The starting design is a nanobody directed at a Ner winged helix-turn-helix DNA-binding domain-containing protein from Rhodobacterales. All the structures and binding effects described here come from computation, and none has been measured.

Target sequence: MRHNDIPIDRARHARIKCELEIRGLKLTDLAQRIGVGASAVSSVSLGKSRSEKIEKYLASVLNQSVEELFPERYAQSEVAEEQSPGNAVNP

Starting nanobody: QVQLVESGGGLVQPGGSLRLSCAASGFTFSDAIMNWYRQVPGQGLEWVTSIQPGGDTFYADSVKGRFTVSRDNPKSTVSLQMNSLKPEDTGVYYCMAIDMSGDFTEHWGQGTQVTVSS

Structure prediction before any mutation:
């Protein structure tokens, strides 16, 4: 089995953009609001880079937990029997 | 009881200067990203500037070189120094916080009026 294709997830990226559009937002609006470079949010959304800050903000804007939005990036989180209200990184 | 209270607005002539202040309470200010927005009559809400907890700043092209944002974490305030003001800078200026230590909720102030008129 080969694993040379780093998972750039264009399908999820497209869904994120669609959900933002429904809310009247663009990825560049989010970049401005959290004070990062113009392409930083899209790079994290695609999977070209990682940022816990940007990932959490995206999840918050979309009213999801970070584990729901990026399950493969937070797979090490305890998905145990215990409930984690609010932020899954900080139950 | 998050509160953001803007002050320092007023009437000023073109080419003048004005300093806005935003006093924050009810959240961990030192972990928040602070923003200034403005509402120009007849236009939508326009992003003006952001300042990170660590002090890094970002500006809209229309205000670069004229406006300077700063923060004072011990006093829980963010300030906007506006120089070389133009009539097109007229609007209601809003302070906005993204509270990263909480739930990344956006908190908005009530705004302060800036009028640049010859």
């Amino acid at each position: 089995m080969r694993h040379n294709d780093i998972p750039i997830d264009r399908a999820r990226h497209a869904r994120i953009k669609c959900e933002l559009e429904i809310r009247g937002l663009k990825l560049t609006d989010l970049a401005q609001r959290i004070g990062v470079g113009a392409s930083a949010v899209s790079s994290v959304s695609l999977g070209k880079s990682r940022s816990e800050k940007i990932e959490k903000y995206l999840a918050s804007v979309l009213n999801q937990s970070v584990e729901e939005l990026f399950p493969e990036r937070y797979a090490q989180s305890e998905v145990a029997e215990e409930q984690s209200p609010g932020n899954a990184v900080n139950p | 009881q998050v509160q953001l209270v803007e002050s320092g607005g007023g009437l000023v002539q073109p080419g003048g200067s004005l300093r806005l202040s935003c006093a924050a309470s009810g959240f961990t200010f030192s972990d928040a990203i602070m923003n200034w927005y403005r509402q120009v009559p007849g236009q939508g809400l326009e992003w003006v500037t952001s300042i990170q907890p660590g002090g890094d700043t970002f500006y809209a092209d229309s205000v670069k070189g004229r406006f300077t944002v700063s923060r004072d974490n011990p006093k829980s305030t963010v300030s906007l120094q506006m120089n070389s003001l133009k009539p097109e800078d007229t609007g209601v200026y809003y302070c906005m916080a993204i509270d990263m230590s909480g739930d990344f909720t956006e908190h908005w102030g009530q705004g302060t009026q800036v009028t640049v008129s010859s």

Residues are numbered sequentially along each chain, without an antibody numbering scheme. The nanobody sits across a helical stretch of the target (Gln32, Arg33 and Ile34), the following loop at Gly35, and a second helical stretch bearing Lys53, Lys56 and Tyr57. CDR1 and two framework residues meet the first stretch, CDR2 reaches the loop, and CDR3 bridges the helices. Each step changes the current lead, initially this design, and is judged against it.

## Step 1: F104L

Phe104 in the binder's CDR3 lies against the target's Lys53, Lys56 and Tyr57. What happens when it becomes leucine?

Result: The substitution is predicted to impair binding and is dropped. The variant cannot be placed reliably on the target. Leucine may cover this surface less well than a flat ring does.

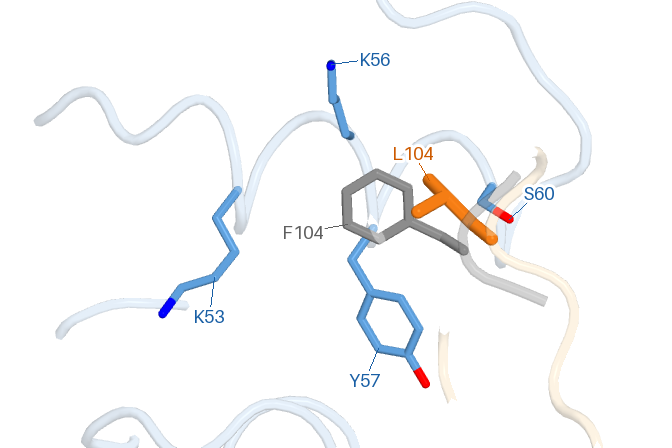
F104L near the target's Lys53, Lys56, Tyr57 and Ser60, with the old side chain gray, the new one orange and target residues blue, as in all close-ups. Each close-up shows one of several predicted models, with close polar atoms joined by dashes; some don't hold up in repeat predictions, and the text doesn't count them.

## Step 2: I98L

The binder's Ile98, also in CDR3, touches the target's Arg33, Ile34 and Tyr57. How does its isomer leucine fare?

Result: Predicted affinity rises, and I98L enters the current lead. Leucine keeps all three partners. Elsewhere, the binder's Phe104 now reaches target Ser60, while its Glu106 loses a hydrogen bond to target Tyr57. Moving the branch away from the backbone may let CDR3 settle more comfortably.

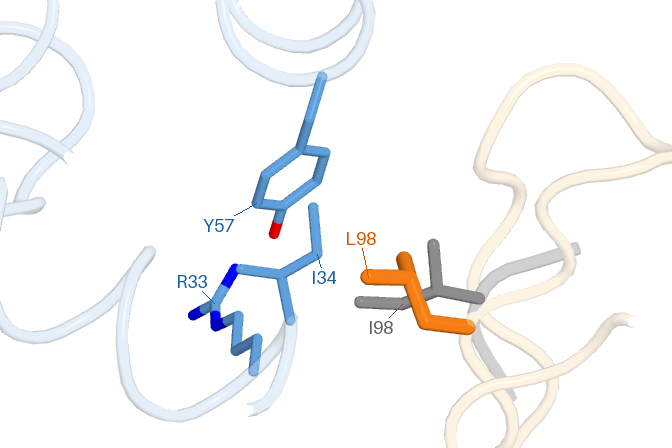
I98L with the target's Arg33, Ile34 and Tyr57.

## Step 3: P53E

Pro53 in the binder's CDR2 makes no lasting contact with the target. What does glutamate do here?

Result: P53E is predicted to strengthen binding and is kept. Glu53 forms a salt bridge with the target's Lys53. The binder's Gln52 settles against target Gly35, giving up hydrogen bonds to Lys53 and the Ile34 backbone. The new charge pair probably outweighs those losses.

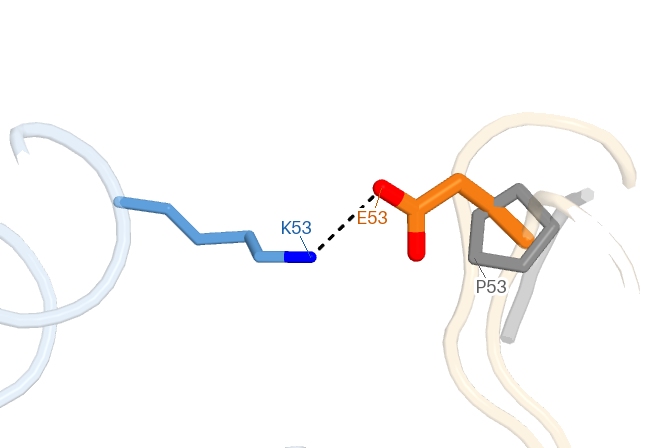
P53E beside the target's Lys53.

## Step 4: S50M

The binder's Ser50, in CDR2, hydrogen-bonds to the backbone of the target's Gln32. How does methionine compare?

Result: Predicted affinity falls sharply, so serine stays. No dependable binding arrangement emerges. Methionine lacks the hydroxyl and is probably too long for a position so near the target's backbone.

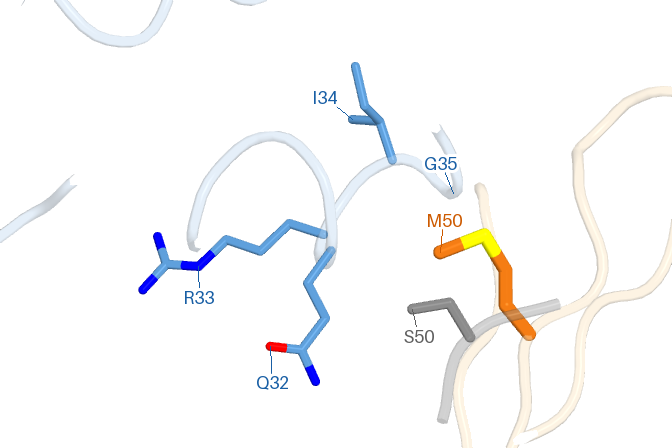
S50M with the target's Gln32, Arg33, Ile34 and Gly35.

## Step 5: I33V and M100L

The binder's Ile33 (CDR1) rests on the target's Ile34, and its Met100 (CDR3) on the target's Lys53. What follows from putting valine and leucine in their places?

Result: The pair is predicted to improve binding, and both join the current lead. Val33 retains its contact, while Leu100 only grazes the target's Ile34 and Lys53. These contacts do not explain the gain, and neither substitution can be credited alone.

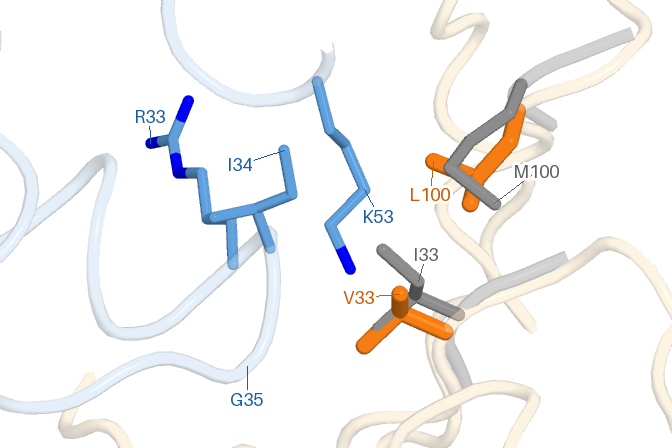
I33V and M100L near the target's Arg33, Ile34, Gly35 and Lys53.

## Step 6: F58N and F104R

In the current lead, Phe58 (CDR2) covers the target's Gly35, Val36 and Gly37, while Phe104 meets the target's Lys56, Tyr57 and Ser60. What if they become asparagine and arginine?

Result: Together they are predicted to be very harmful, and neither is kept. The variant's position on the target is uncertain. Two aromatic surfaces disappear, and arginine brings positive charge toward target lysines; either substitution could be responsible.

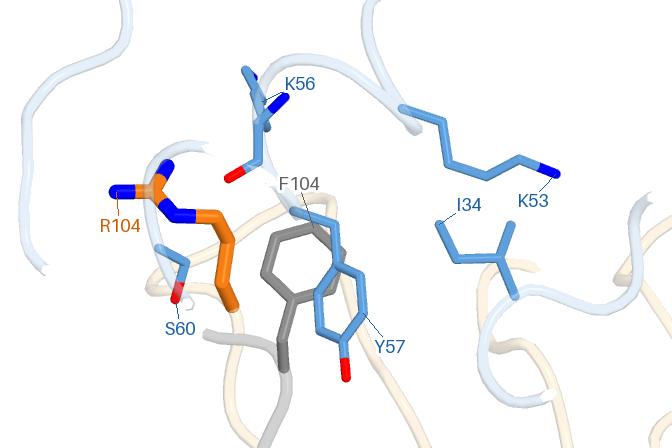
F104R with the target's Ile34, Lys53, Lys56, Tyr57 and Ser60.

## Step 7: E106Y

Glu106 in the binder's CDR3 forms a salt bridge with the target's Arg33. What is the effect of tyrosine?

Result: E106Y is predicted to weaken binding greatly and is set aside. No trustworthy complex is obtained. A neutral ring cannot balance the arginine's charge, which suggests that the salt bridge is important.

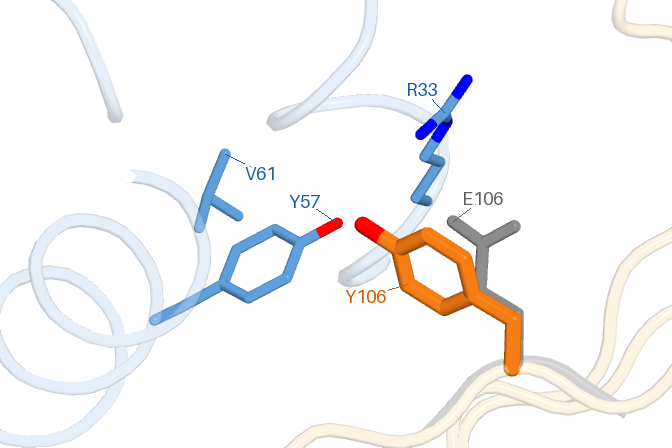
E106Y laid onto the earlier design's pose, near the target's Arg33, Tyr57 and Val61.

## Step 8: F104M

The binder's Phe104 contacts the target's Lys56, Tyr57 and Ser60. How does flexible methionine do in its place?

Result: Predicted affinity drops steeply, and phenylalanine remains. The variant has no well-defined placement. As with leucine, hydrophobic character alone seems insufficient here.

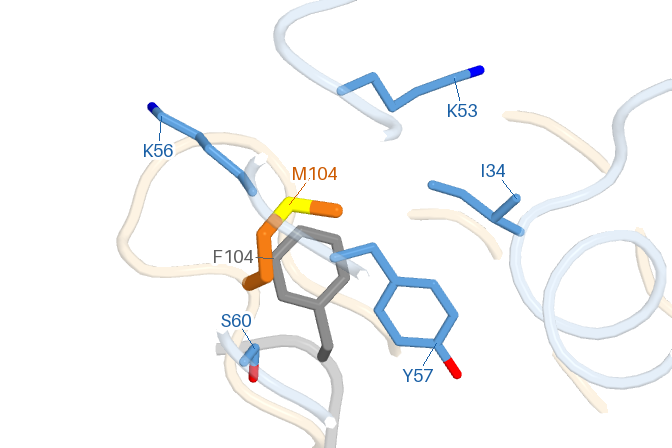
F104M with the target's Ile34, Lys53, Lys56, Tyr57 and Ser60.

## Step 9: V33I and L98I

The binder's Val33 touches the target's Ile34, and its Leu98 touches the target's Arg33, Ile34 and Tyr57. What happens if both return to isoleucine?

Result: The reversal is predicted to impair binding and is not adopted. The binder's Ile33 still meets target Ile34, but Ile98 does not. Its Phe58 loses target Val36, and its Phe104 trades target Ser60 for Lys53. Hydrogen bonds return from binder Tyr37 to target Arg33 and from binder Gln52 to the target's Ile34 backbone, apparently without compensating. This agrees with step 2, though the two substitutions are not separated here.

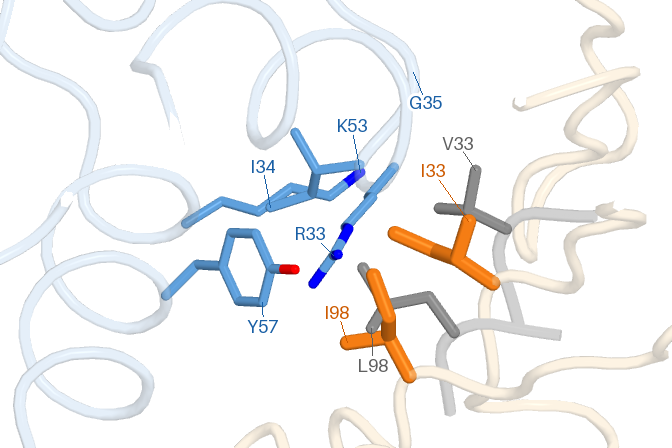
L98I and V33I with the target's Arg33, Ile34, Gly35, Lys53 and Tyr57.

## Step 10: F104L

The binder's Phe104 now lies along the target's Lys56, Tyr57 and Ser60, a slightly different footprint from step 1. How does leucine fare in this setting?

Result: This time it is predicted to be strongly harmful, and it is again discarded. The docking is unreliable, so the intervening substitutions do not appear to have made the ring dispensable.

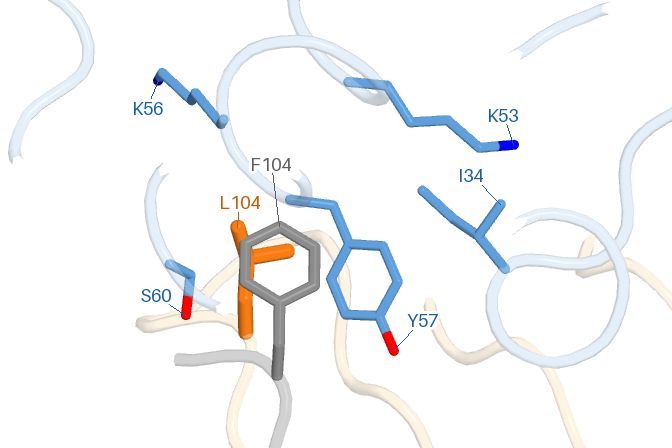
F104L with the target's Ile34, Lys53, Lys56, Tyr57 and Ser60.

## Step 11: M96Q

Met96 in the binder's CDR3 leans on the target's Arg33. What does glutamine, similar in length but polar, do there?

Result: Predicted affinity falls a long way, so methionine stays. Gln96 has no persistent target contact, and the binder's Leu98 also loses touch with Arg33. The arginine seems to favor nonpolar support along its side chain as well as a charged partner at its tip.

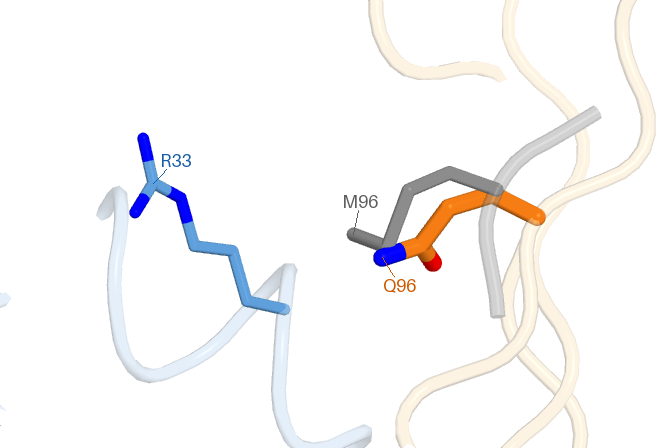
M96Q beside the target's Arg33.

## Step 12: F104I

The ring of the binder's Phe104 spans the target's Lys56, Tyr57 and Ser60. What changes with isoleucine?

Result: F104I is predicted to impair binding severely and is left out. The complex cannot be modelled with confidence. Like leucine and methionine, isoleucine probably lacks the broad face that suits this helix.

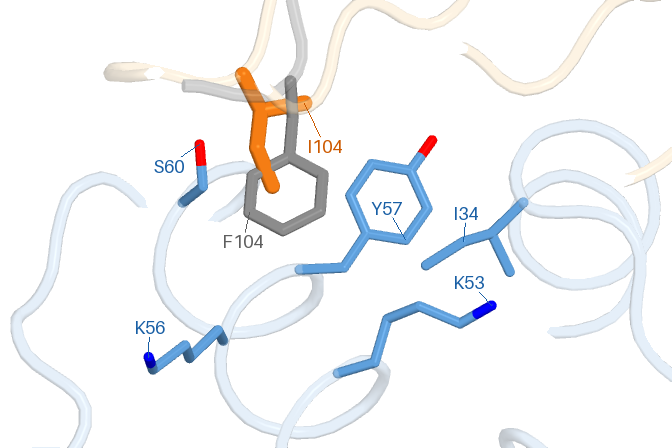
F104I laid onto the earlier design's pose, with the target's Ile34, Lys53, Lys56, Tyr57 and Ser60.

## Step 13: N35I

Asn35 in the binder's CDR1 touches the target's Arg33 and hydrogen-bonds to its backbone. How does isoleucine compare?

Result: A large fall in predicted affinity follows, and asparagine is retained. Ile35 still touches Arg33, but the hydrogen bond is gone. Covering a polar backbone group without offering it a partner is the likely cost.

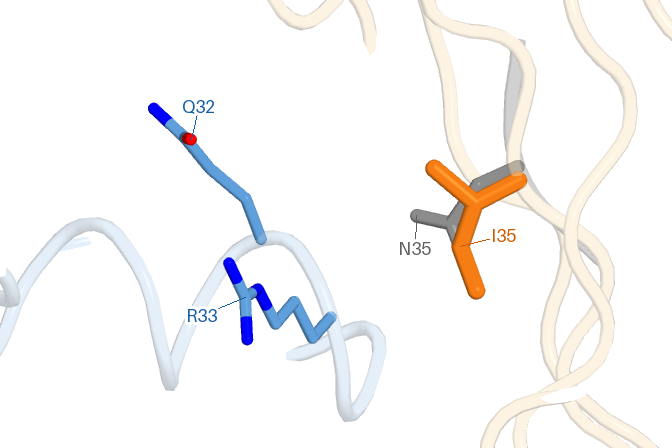
N35I with the target's Gln32 and Arg33.

## Step 14: L98A

The binder's Leu98 sits among the target's Arg33, Ile34 and Tyr57. What happens with alanine?

Result: L98A is predicted to weaken binding substantially and is not carried forward. No clear placement is found. A methyl group probably leaves a gap where leucine reaches both helical stretches.

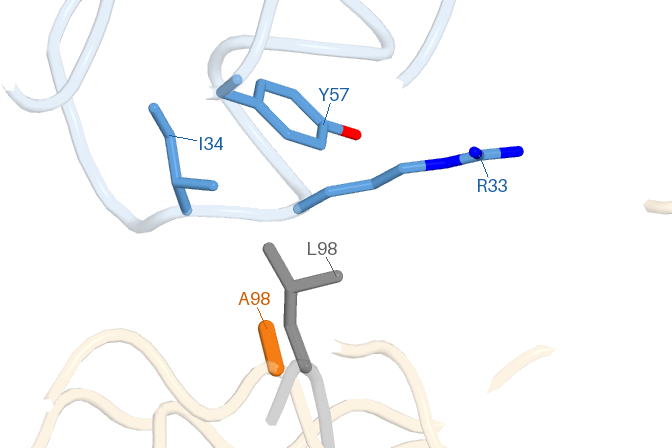
L98A with the target's Arg33, Ile34 and Tyr57.

## Step 15: N35D and L98Y

The binder's Asn35 rests on target Arg33 and bonds to its backbone, while its Leu98 contacts target Arg33, Ile34 and Tyr57. What do aspartate and tyrosine do together?

Result: They are predicted to be highly harmful, and the current lead stands. How the variant would sit is unclear. Aspartate cannot donate a hydrogen bond as asparagine does, and tyrosine may crowd the site, but their effects cannot be told apart.

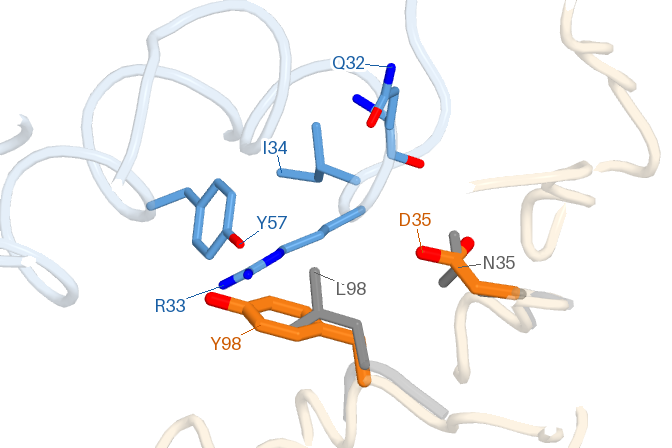
L98Y and N35D laid onto the earlier design's pose, with the target's Gln32, Arg33, Ile34 and Tyr57.

## Step 16: Q52N and E53I

In CDR2, the binder's Gln52 lies against target Gly35 and hydrogen-bonds to its backbone, while its Glu53 pairs with target Lys53. What if they become asparagine and isoleucine?

Result: Predicted affinity falls markedly, and the pair is dropped. The variant has no convincing fit to the target. Isoleucine cannot make the salt bridge, although this step alone does not show which substitution matters.

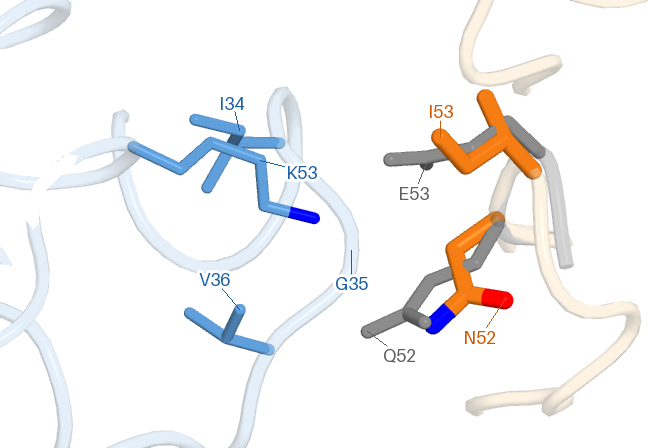
Q52N and E53I laid onto the earlier design's pose, with the target's Ile34, Gly35, Val36 and Lys53.

## Step 17: S50K

The binder's Ser50 makes its hydrogen bond to the backbone of target Gln32. How does lysine, another hydrogen-bond donor, fare?

Result: It is predicted to impair binding heavily, so serine stays. The variant's placement is doubtful. Lysine and methionine differ in charge but are both long, which points to limited room.

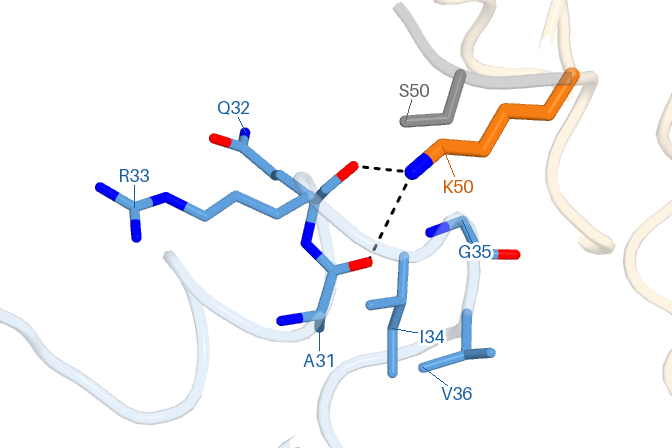
S50K with the target's Ala31, Gln32, Arg33, Ile34, Gly35 and Val36.

## Step 18: F104V and E106Y

The binder's Phe104 meets target Lys56, Tyr57 and Ser60, and its Glu106 pairs with target Arg33. What follows with valine and tyrosine?

Result: The combination is predicted to weaken binding greatly, and neither is adopted. No reliable complex emerges. E106Y alone has a similar effect in step 7, so valine's share is unknown.

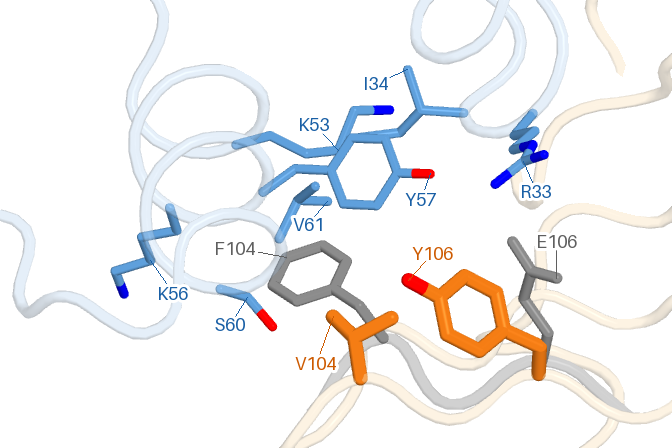
F104V and E106Y laid onto the earlier design's pose, with the target's Arg33, Ile34, Lys53, Lys56, Tyr57, Ser60 and Val61.

## Step 19: Q52N

The binder's Gln52 touches target Gly35 and hydrogen-bonds to its backbone. What does asparagine do on its own?

Result: Q52N is predicted to be helpful and joins the current lead. Asn52 keeps both interactions, so the contacts do not explain the gain; a shorter side chain may lose less freedom on binding. This also points to E53I as the likely cause of the loss in step 16.

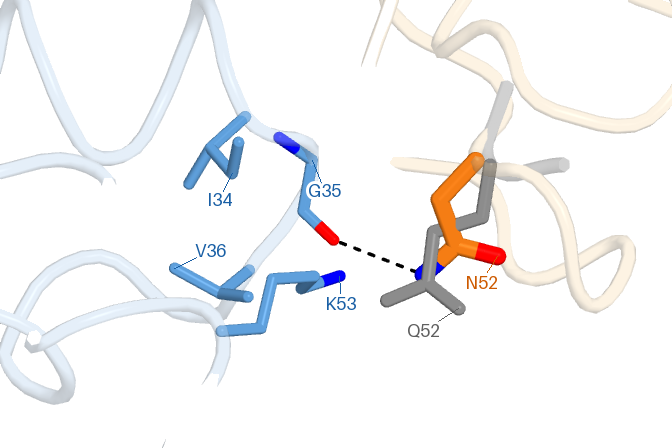
Q52N with the target's Ile34, Gly35, Val36 and Lys53.

## What the target wants from a binder

The best design carries I33V, Q52N, P53E, I98L and M100L. It is predicted to bind far better than the starting nanobody, and its interface is modelled with confidence.

Final nanobody: QVQLVESGGGLVQPGGSLRLSCAASGFTFSDAVMNWYRQVPGQGLEWVTSINEGGDTFYADSVKGRFTVSRDNPKSTVSLQMNSLKPEDTGVYYCMALDLSGDFTEHWGQGTQVTVSS

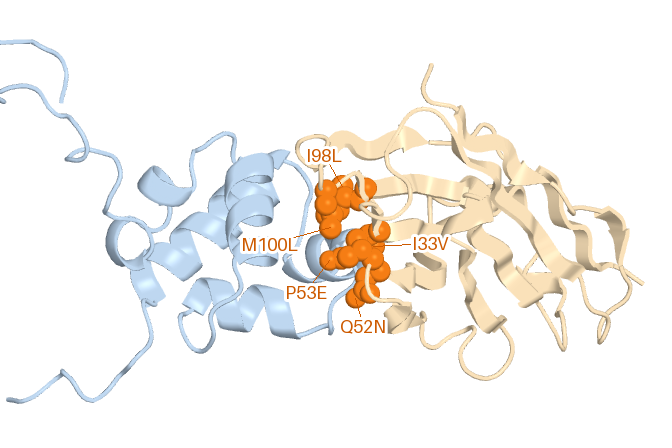
The whole final complex, with the target pale blue, the binder pale orange and side chains that differ from the start as orange spheres.

The predictions favor surrounding the target's Arg33 with three kinds of partner: an acid at binder position 106, nonpolar support from Met96 and Leu98, and Asn35 bonding to its backbone. Leucine is the best residue tried at 98, where it also reaches target Ile34 and Tyr57. Beside it, they favor Phe104, whose ring finally covers target Ile34, Lys56, Tyr57 and Ser60.

In CDR2, they favor compact polar residues facing the target's backbone, Ser50 for Gln32 and Asn52 for Gly35, along with glutamate at 53 for the target's Lys53. The binder's Trp47 against target Gln32, Val33 against target Ile34 and Phe58 over the glycine-rich loop complete the interface, though none is tested alone.

The predictions argue against long side chains at binder position 50, aliphatic replacements at 104, alanine at 98, glutamine at 96, isoleucine at 35, and giving up either salt bridge.